The target is a PRC-barrel domain-containing protein from Bacteroidota.

Target sequence: MKRSINSLLNYTIKGTDGEIGKVEEFYFDDQTSTIRYMVVKTGGWLSEKKVLISPEVIQKLDCESKILSVNLTQEKIKNSPDIETDKPVSEQQEELIRGYYSWPGYYGKGMYGHMGLGMWGYPLVEVRKTEKEMIQRKMEKHTNDKPYLRSTQEVTGYDIHATDGDIGEVEDFIIDDVSWKIHFLIVETGNWFSGKRVIISPRWIKDVKWQEQTVTINHSKEGVKNSPEYDSSQPISDSYERSLNDYYEK

Starting minibinder sequence: GPPRPRSPEELYRLMERDFQPSTPAERAIVAKMARRGAKMAEKNGPDAFKFYGGRIYRAARVRLEKLRAQ

Here is the predicted structure of the unmutated complex.
Amino acid sequence: MKRSINSLLNYTIKGTDGEIGKVEEFYFDDQTSTIRYMVVKTGGWLSEKKVLISPEVIQKLDCESKILSVNLTQEKIKNSPDIETDKPVSEQQEELIRGYYSWPGYYGKGMYGHMGLGMWGYPLVEVRKTEKEMIQRKMEKHTNDKPYLRSTQEVTGYDIHATDGDIGEVEDFIIDDVSWKIHFLIVETGNWFSGKRVIISPRWIKDVKWQEQTVTINHSKEGVKNSPEYDSSQPISDSYERSLNDYYEK
Amino acid sequence: GPPRPRSPEELYRLMERDFQPSTPAERAIVAKMARRGAKMAEKNGPDAFKFYGGRIYRAARVRLEKLRAQ
Repeated sequence: MKRSINSLLNYTIKGTDGEIGKVEEFYFDDQTSTIRYMVVKTGGWLSEKKVLISPEVIQKLDCESKILSVNLTQEKIKNSPDIETDKPVSEQQEELIRGYYSWPGYYGKGMYGHMGLGMWGYPLVEVRKTEKEMIQRKMEKHTNDKPYLRSTQEVTGYDIHATDGDIGEVEDFIIDDVSWKIHFLIVETGNWFSGKRVIISPRWIKDVKWQEQTVTINHSKEGVKNSPEYDSSQPISDSYERSLNDYYEK
Repeated sequence: GPPRPRSPEELYRLMERDFQPSTPAERAIVAKMARRGAKMAEKNGPDAFKFYGGRIYRAARVRLEKLRAQ
């Protein structure tokens, strides 16, 4: 099912043995357009600790109660690696988190999940090779100064440029709640379309200029205005999505 | 290194001081980016702004440099 990412904010994350916290933010991989983590703020039971939880562990999404049930215990969350709150999630931090939870990652979870993830996190033989590779990647990332993951909170507000001018700002993301891929952007238009919301297909994206905080599309303002009407009060149906895809394929 | 504004008000002051916008187009860029910073802080709180505000400053610089190169 296609869902607004903003509609999932403040959902309660329920573990197998109790409430973990509430969804505060999402991080996505800007190369695959996939949501990699939910940022979950725990309540008073864990002193408002922020933790990263992969959507892969969601067992059930209940939109009536606003609950995301996950296959994690409170003890597992309590002992999870800390997040640095003033830096982007690094590749090294992601590897530590995925190793702790035995989630799939760069090196496969089987290799790290079975070999003692405590002090070392990797097989002894693989640790030497992996440490060299991690250091090399960390140095390369720092010399390029490129974020590895991007926050949906950061990208919200980026300008959308059509071929003939601005059409507005990114307001929200539409994701598939099975694959957790970003399928569409919701754009809040300015005065040219009375502040209405429109959906932009990723197929229309010509370029994302991260340094300018601008998304460019290869279609005109009139092309956007004539797209199938968006009703923000309803989930995106399969028939509406087909209408969008048919329209944007032309 | 580049400035790290601590609040939307500081972001605006730094852009005005450092970029010295003088044309309507230049002032529009600064105003838009100041508004983006204010929305970021309002929606996500001051801690998120401290994390993302420097990126807004740099984006304003890039846009102004591009405009001035026309």

Nothing here is measured in a lab: every structure and every outcome is a computed prediction.

## Round 1: M33L

The binder's Met33, in helix 2, only grazes the target's Gln213. What happens when M33L puts a branched hydrophobic side chain there?

Result: The replacement is predicted to be neutral, and the starting design stays. Leu33 grazes Gln213 just as lightly, which suggests that neither side chain contributes much to the interface.

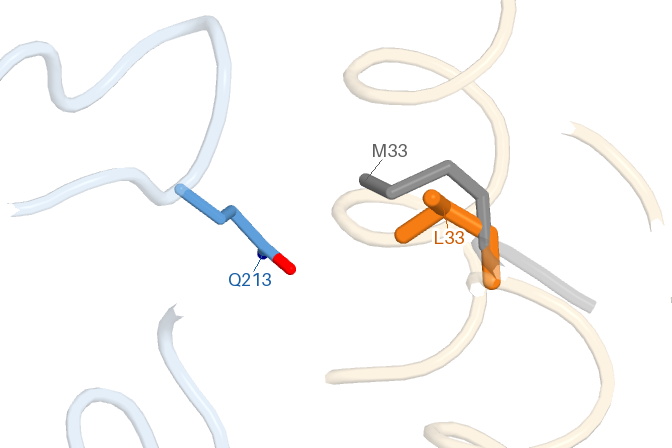
M33L beside the target's Gln213, with the old side chain in gray, the new one in orange and the target in blue. The close-ups each come from a single predicted structure, whose polar contacts are dashed; a bond that most other predictions lack is treated as absent in the text.

## Round 2: R36V

Arg36, in binder helix 2, forms a salt bridge with the target's Asp159 and hydrogen bonds to the Gly157 backbone and to both the backbone and side chain of Gln213. How does a small hydrophobic residue fare in R36V?

Result: The predicted effect is strongly negative, so Arg36 stays. The variant has no reliable predicted position on the target. Valine's side chain offers neither charge nor hydrogen bonds, and the starting design seems to depend on those links.

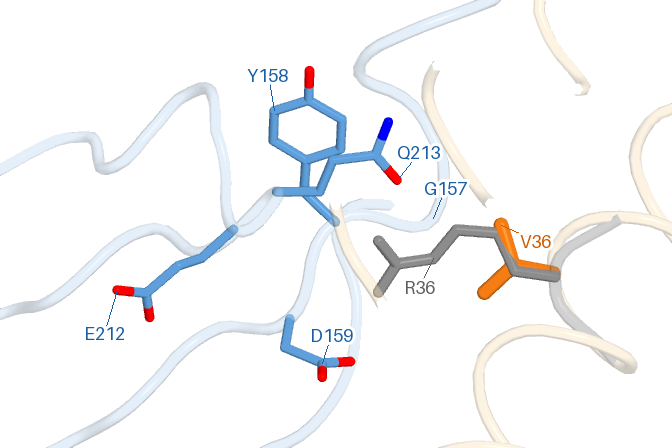
R36V laid onto the earlier pose, with target residues Gly157, Asp159 and Gln213.

## Round 3: R36T

Threonine is shaped like valine but carries a hydroxyl. Can it stand in, as R36T, for the binder arginine that reaches the target's Gly157, Asp159 and Gln213?

Result: This variant scores far below the starting design and is dropped. Its placement is again uncertain. In this setting, a short polar side chain apparently cannot make up for arginine's reach and charge.

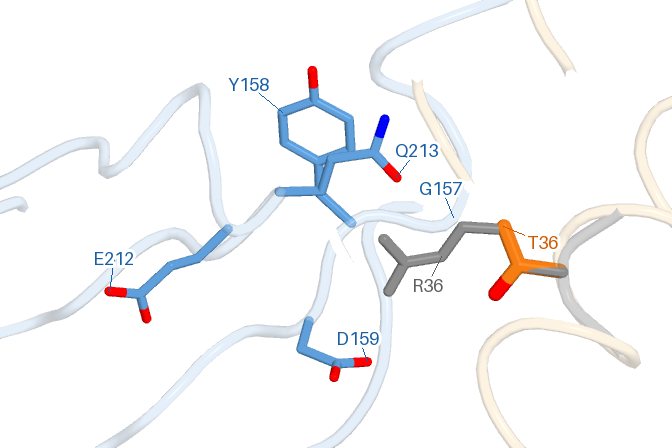
R36T overlaid on the earlier pose, near target residues Gly157, Asp159 and Gln213.

## Round 4: R36Q

Glutamine is longer and can donate hydrogen bonds. What does R36Q do where the binder's Arg36 meets the target's Gly157, Asp159 and Gln213?

Result: It is expected to reduce affinity sharply, and Arg36 remains. No dependable binding mode emerges. Valine, threonine and glutamine are all uncharged, so the starting design probably leans on the salt bridge to Asp159.

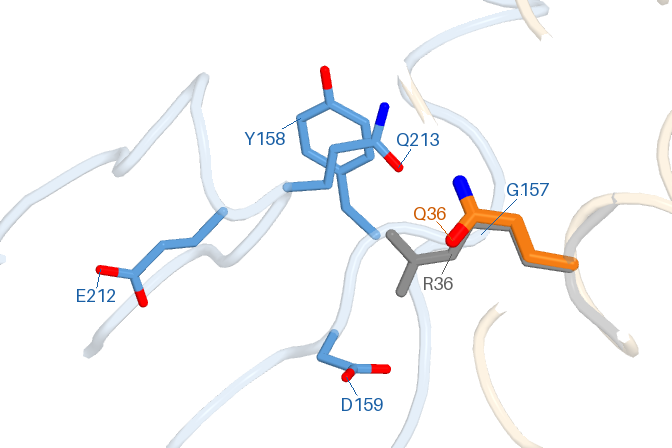
R36Q placed on the earlier pose, with target residues Gly157, Asp159 and Gln213.

## Round 5: K43T

Further along binder helix 2, Lys43 makes only glancing contact with the target's Asn6 and Thr156. Does swapping it for threonine, K43T, matter?

Result: The replacement is predicted to be very harmful and is not kept. The complex can no longer be modelled with confidence, which such faint contacts do not explain. Lysine's charge may suit this acidic target, or the β-branched threonine may unsettle the helix.

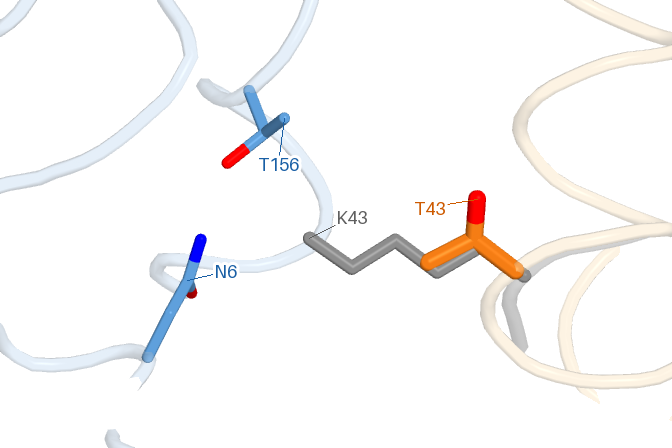
K43T laid onto the earlier pose, beside target residues Asn6 and Thr156.

## Round 6: Y52H

In binder helix 3, Tyr52 hydrogen bonds to the target's Glu25 and Ser151 and rests against Ser151 and Glu154. What comes of a smaller polar ring, Y52H?

Result: The change is predicted to be harmless but no better, so Tyr52 stays. His52 keeps the hydrogen bond to Glu25 and the contact with Glu154, while losing Ser151. Elsewhere, the binder's Lys39 and Asp47 gain salt bridges to the target's Glu188 and Lys41, respectively, which may offset that loss.

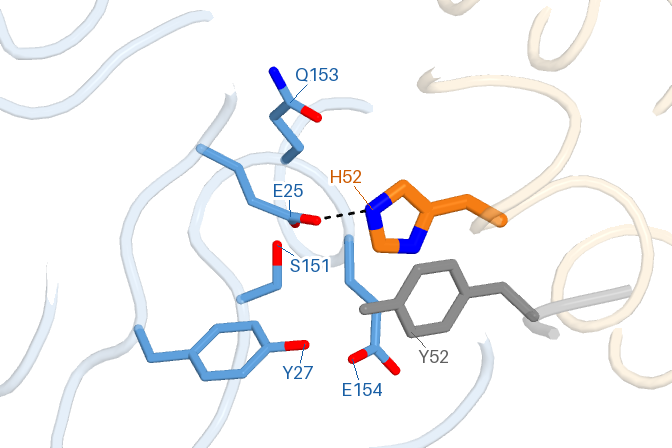
Y52H with target residues Glu25, Ser151 and Glu154.

## Round 7: Y52F

Y52F keeps the binder's aromatic ring but removes the hydroxyl that bonds to the target's Glu25 and Ser151. Is the ring alone enough?

Result: The variant scores below the starting design and is set aside. It has no trustworthy pose to inspect. Since histidine is tolerated and phenylalanine is not, a hydrogen bond to Glu25 looks like the useful feature.

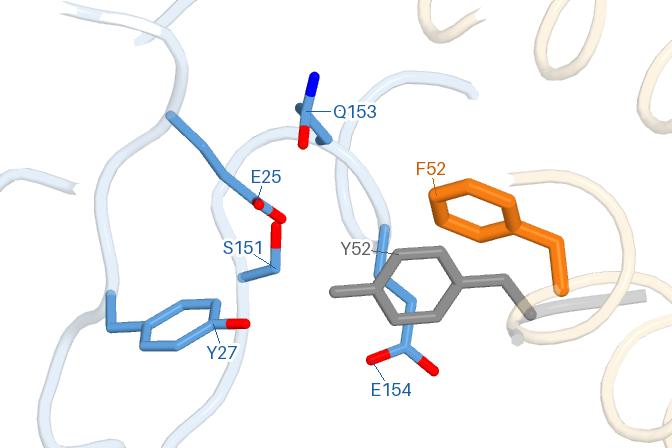
Y52F overlaid on the earlier pose, with target residues Glu25, Ser151 and Glu154.

## Round 8: N44F

Asn44, in binder helix 2, lies against the target's Gln153 and hydrogen bonds to it. What if N44F trades that amide for an aromatic ring?

Result: The predicted effect is positive, and this becomes the best design so far. Phe44 gives up the hydrogen bond but spreads across the target's Glu25, Gln153 and Glu154. The binder's Met40 now meets Glu154 and its Lys43 bonds to the Gln153 backbone, although its Tyr52 loses the bond to Ser151. The ring probably helps by burying more surface, since even polar side chains have carbon stretches to lean on.

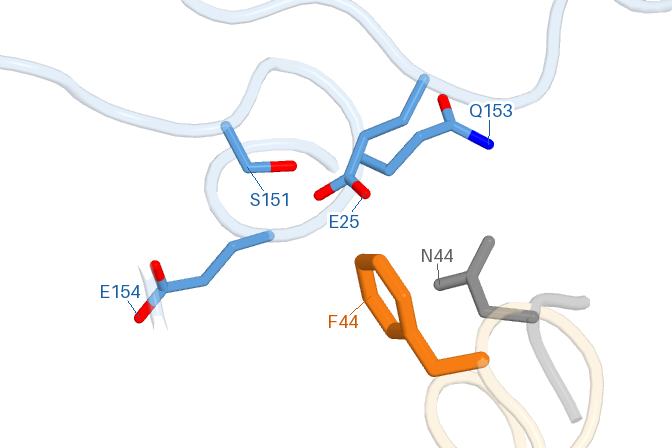
N44F among target residues Glu25, Ser151, Gln153 and Glu154.

## Round 9: R36T with Phe44

With Phe44 in place, the binder's Arg36 still pairs with the target's Asp159 and hydrogen bonds to Gly157 and Gln213. How does R36T fare in this background?

Result: This time it is predicted to be neutral, and the best design so far keeps Arg36. Thr36 merely brushes Gly157. Other contacts shift: the binder's Lys39 pairs with the target's Glu188, its Lys43 moves to the Glu171 backbone, and its Phe44 exchanges Glu25 for Leu9. Only Phe44 distinguishes this variant from that of round 3, so the ring seems to make the interface less dependent on position 36.

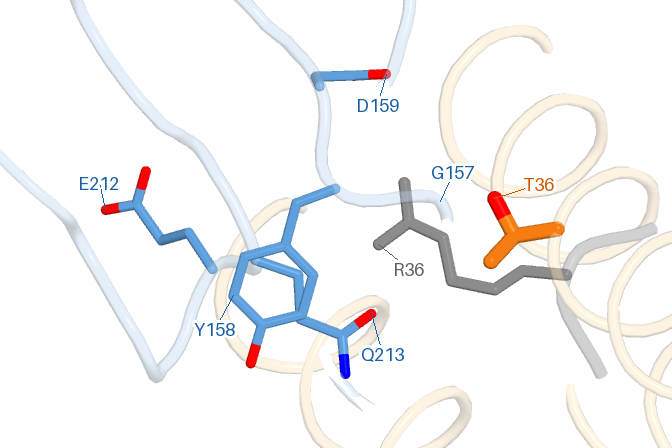
R36T with target residues Gly157, Asp159 and Gln213.

## Round 10: K66A

Lys66, in binder helix 3, lies along the target's Glu212 and forms a salt bridge with it, but also sits near the like-charged Lys209. What is the net effect of trimming it with K66A?

Result: The replacement is predicted to be highly deleterious, and Lys66 stays. The binder's placement becomes unreliable. Contact with Glu212 probably outweighs any repulsion from Lys209.

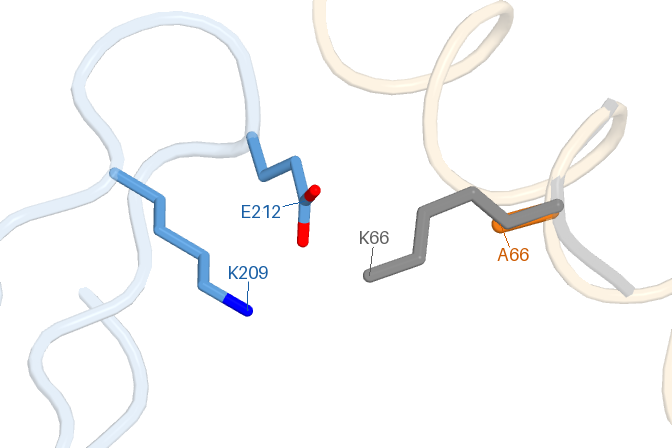
K66A laid onto the earlier pose, beside target residues Lys209 and Glu212.

## Round 11: D47G

Asp47, early in binder helix 3, only skims the target's Asp86. What follows when D47G removes its side chain?

Result: Affinity is expected to fall, so Asp47 is retained. Gly47 has no consistent partner on the target, and the binder's Phe44 and Phe51 lose their contacts with the target's Glu25 and Lys87, respectively. Flexible glycine may loosen the helix and disturb its neighbours.

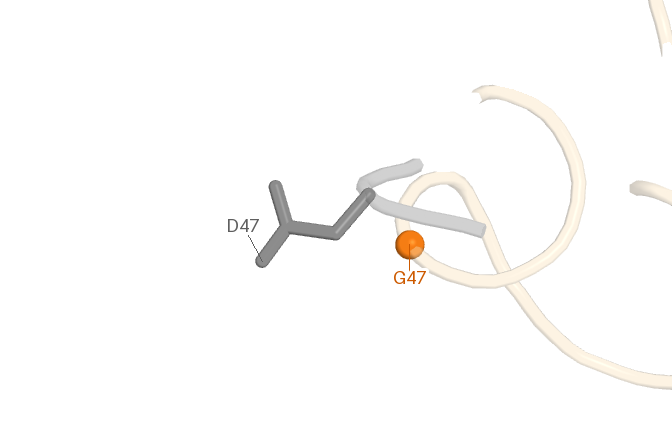
D47G with the old binder laid onto the new pose, and no target residue near enough to draw.

## Round 12: K66F

The binder's Lys66 offers the target's Glu212 both a charge and a hydrocarbon stem, with Lys209 close by. Can a large uncharged ring take its place in K66F?

Result: The variant scores far below the best design so far and is discarded. No clear binding mode is predicted. With both alanine and phenylalanine faring badly, the positive charge is the likely requirement.

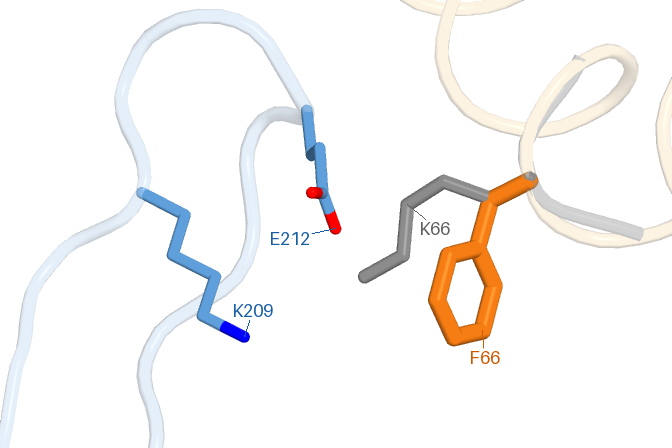
K66F placed on the earlier pose, with target residues Lys209 and Glu212.

## Round 13: I56L

Ile56, in binder helix 3, scarcely reaches the target's Gln213. I56L just moves a branch in the side chain, so what does it do to the design?

Result: The predicted effect is large and negative, and Ile56 stays. The modelled complex becomes uncertain, for reasons the target contacts do not reveal. Isoleucine's shape may matter to how the binder's own helices fit together.

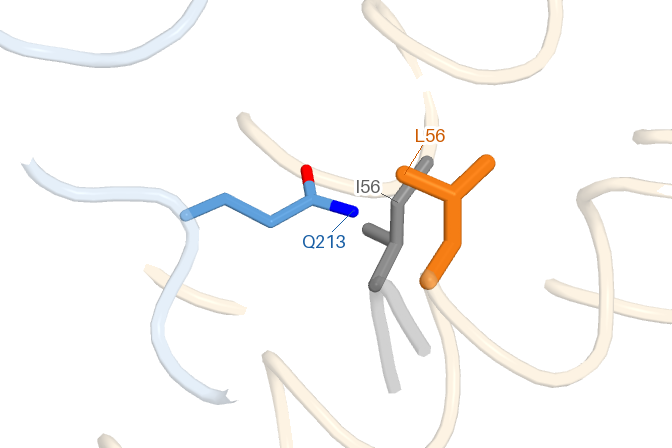
I56L beside the target's Gln213.

## Round 14: F44H

The binder's Phe44 rests on the target's Glu25, Gln153 and Glu154. How does F44H, with a ring that can also hydrogen bond, compare?

Result: It is predicted to be harmful, and Phe44 is kept. Like the original asparagine, His44 touches and hydrogen bonds to Gln153 alone. The binder's Met40 and Lys43 lose the contacts they gained in round 8. Broad hydrophobic coverage seems to be worth more here than a hydrogen bond.

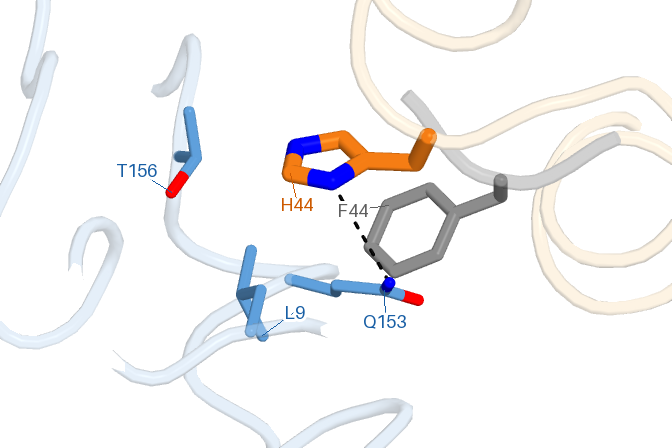
F44H with the old binder laid onto the new pose, near target residues Leu9, Gln153 and Thr156.

## Round 15: R36K

The binder's Arg36 engages the target's Asp159, Gln213 and the backbone of Gly157. What happens when R36K keeps the charge on a slimmer side chain?

Result: The replacement is expected to enhance affinity greatly, and it joins Phe44 in the best design so far. Lys36 lets go of Gln213, keeps Gly157 and Asp159, and adds a salt bridge to Glu169. Meanwhile the binder's Lys43 shifts to the target's Glu171 backbone, and its Phe44 leaves Glu25 for Leu9 and Thr156. Lysine's compact charged tip probably fits between Asp159 and Glu169 better than arginine's broad one.

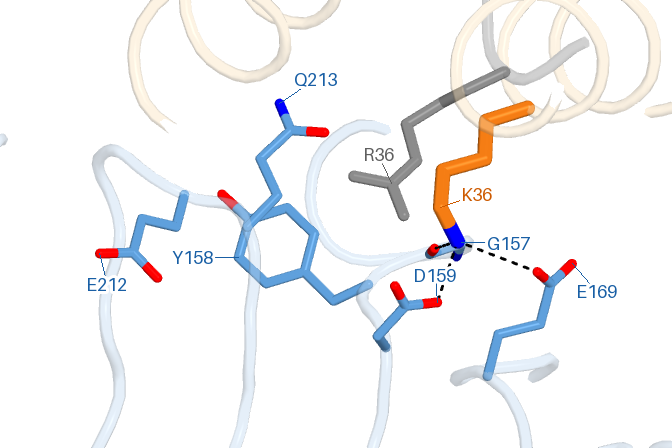
R36K with target residues Gly157, Asp159, Glu169 and Gln213.

## Round 16: F51R

Phe51, in binder helix 3, leans on the target's Thr85 and Lys87. What does F51R, a long positive side chain in place of the ring, bring?

Result: The change is predicted to be beneficial and is carried forward. Arg51 takes different partners, forming salt bridges with Glu24 and Glu25 on a target strand and a hydrogen bond to Gln153. Pairing with those acids appears to outweigh both the lost packing and the nearby positive charge of the target's Lys50.

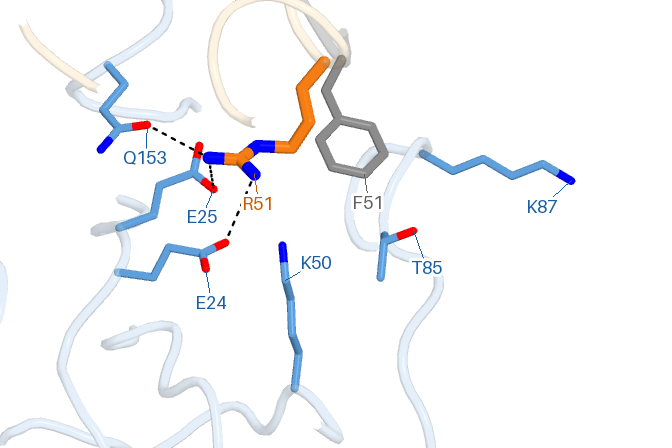
F51R with target residues Glu24, Glu25, Lys50, Thr85, Lys87 and Gln153.

## Round 17: K36E

The binder's Lys36 bridges the target's Asp159 and Glu169 and bonds to the Gly157 backbone. How does the design respond when K36E reverses the charge?

Result: It scores far below the best design so far, so Lys36 stays. Glu36 still touches Gly157 but sits close to the negative Asp159 and Glu169, and the binder's Lys32 loses its salt bridge to the target's Asp166. Repulsion in place of attraction is the likely cause.

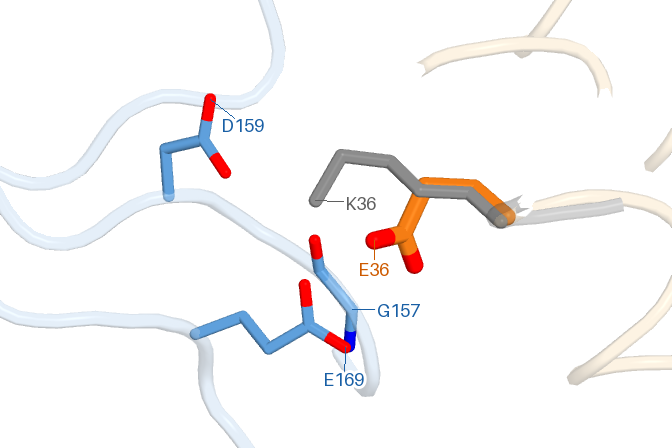
K36E with target residues Gly157, Asp159 and Glu169.

## The best design

The best design overall combines N44F, R36K and F51R. It scores far above the start, and its interface is predicted with confidence.

Final sequence: GPPRPRSPEELYRLMERDFQPSTPAERAIVAKMARKGAKMAEKFGPDAFKRYGGRIYRAARVRLEKLRAQ

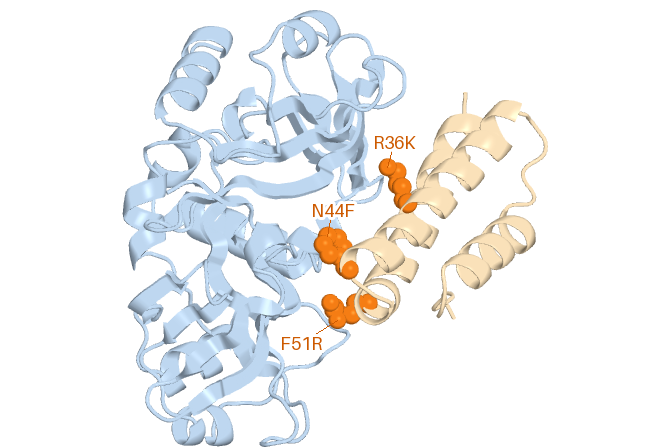
The final complex, with the target in pale blue, the binder in pale orange and the side chains changed by R36K, N44F and F51R as orange spheres.

## What this target wants

The predictions favor a binder that meets the target's acidic surface with positive charges along helices 2 and 3. Lysine is the best residue tried at binder position 36, where it reaches the target's Asp159 and Glu169. Arginine at binder position 51 suits Glu24 and Glu25, and lysine at 66 suits Glu212. The binder's Lys32, Lys39, Arg55 and Arg63 add modelled salt bridges, and its Ala59 and Val62 sit against the target's Glu212, though none of these is varied here.

Among those charges, the predictions favor a hydrophobic ring at binder position 44, covering the target's Asn6, Leu9, Gln153 and Thr156. At binder position 52 they favor a ring that can hydrogen bond to the target's Glu25, either tyrosine or histidine.

On the binder, they disfavor an acid at 36, an uncharged residue at 66, a polar residue at 44 and phenylalanine at 52. Losing the charge at 36 is tolerated only in the variant that pairs threonine with Phe44, so a replacement has to be judged in its background. Light contact is no guarantee that a position is free, either: Met33 accepts leucine, but K43T, D47G and I56L are all expected to reduce affinity.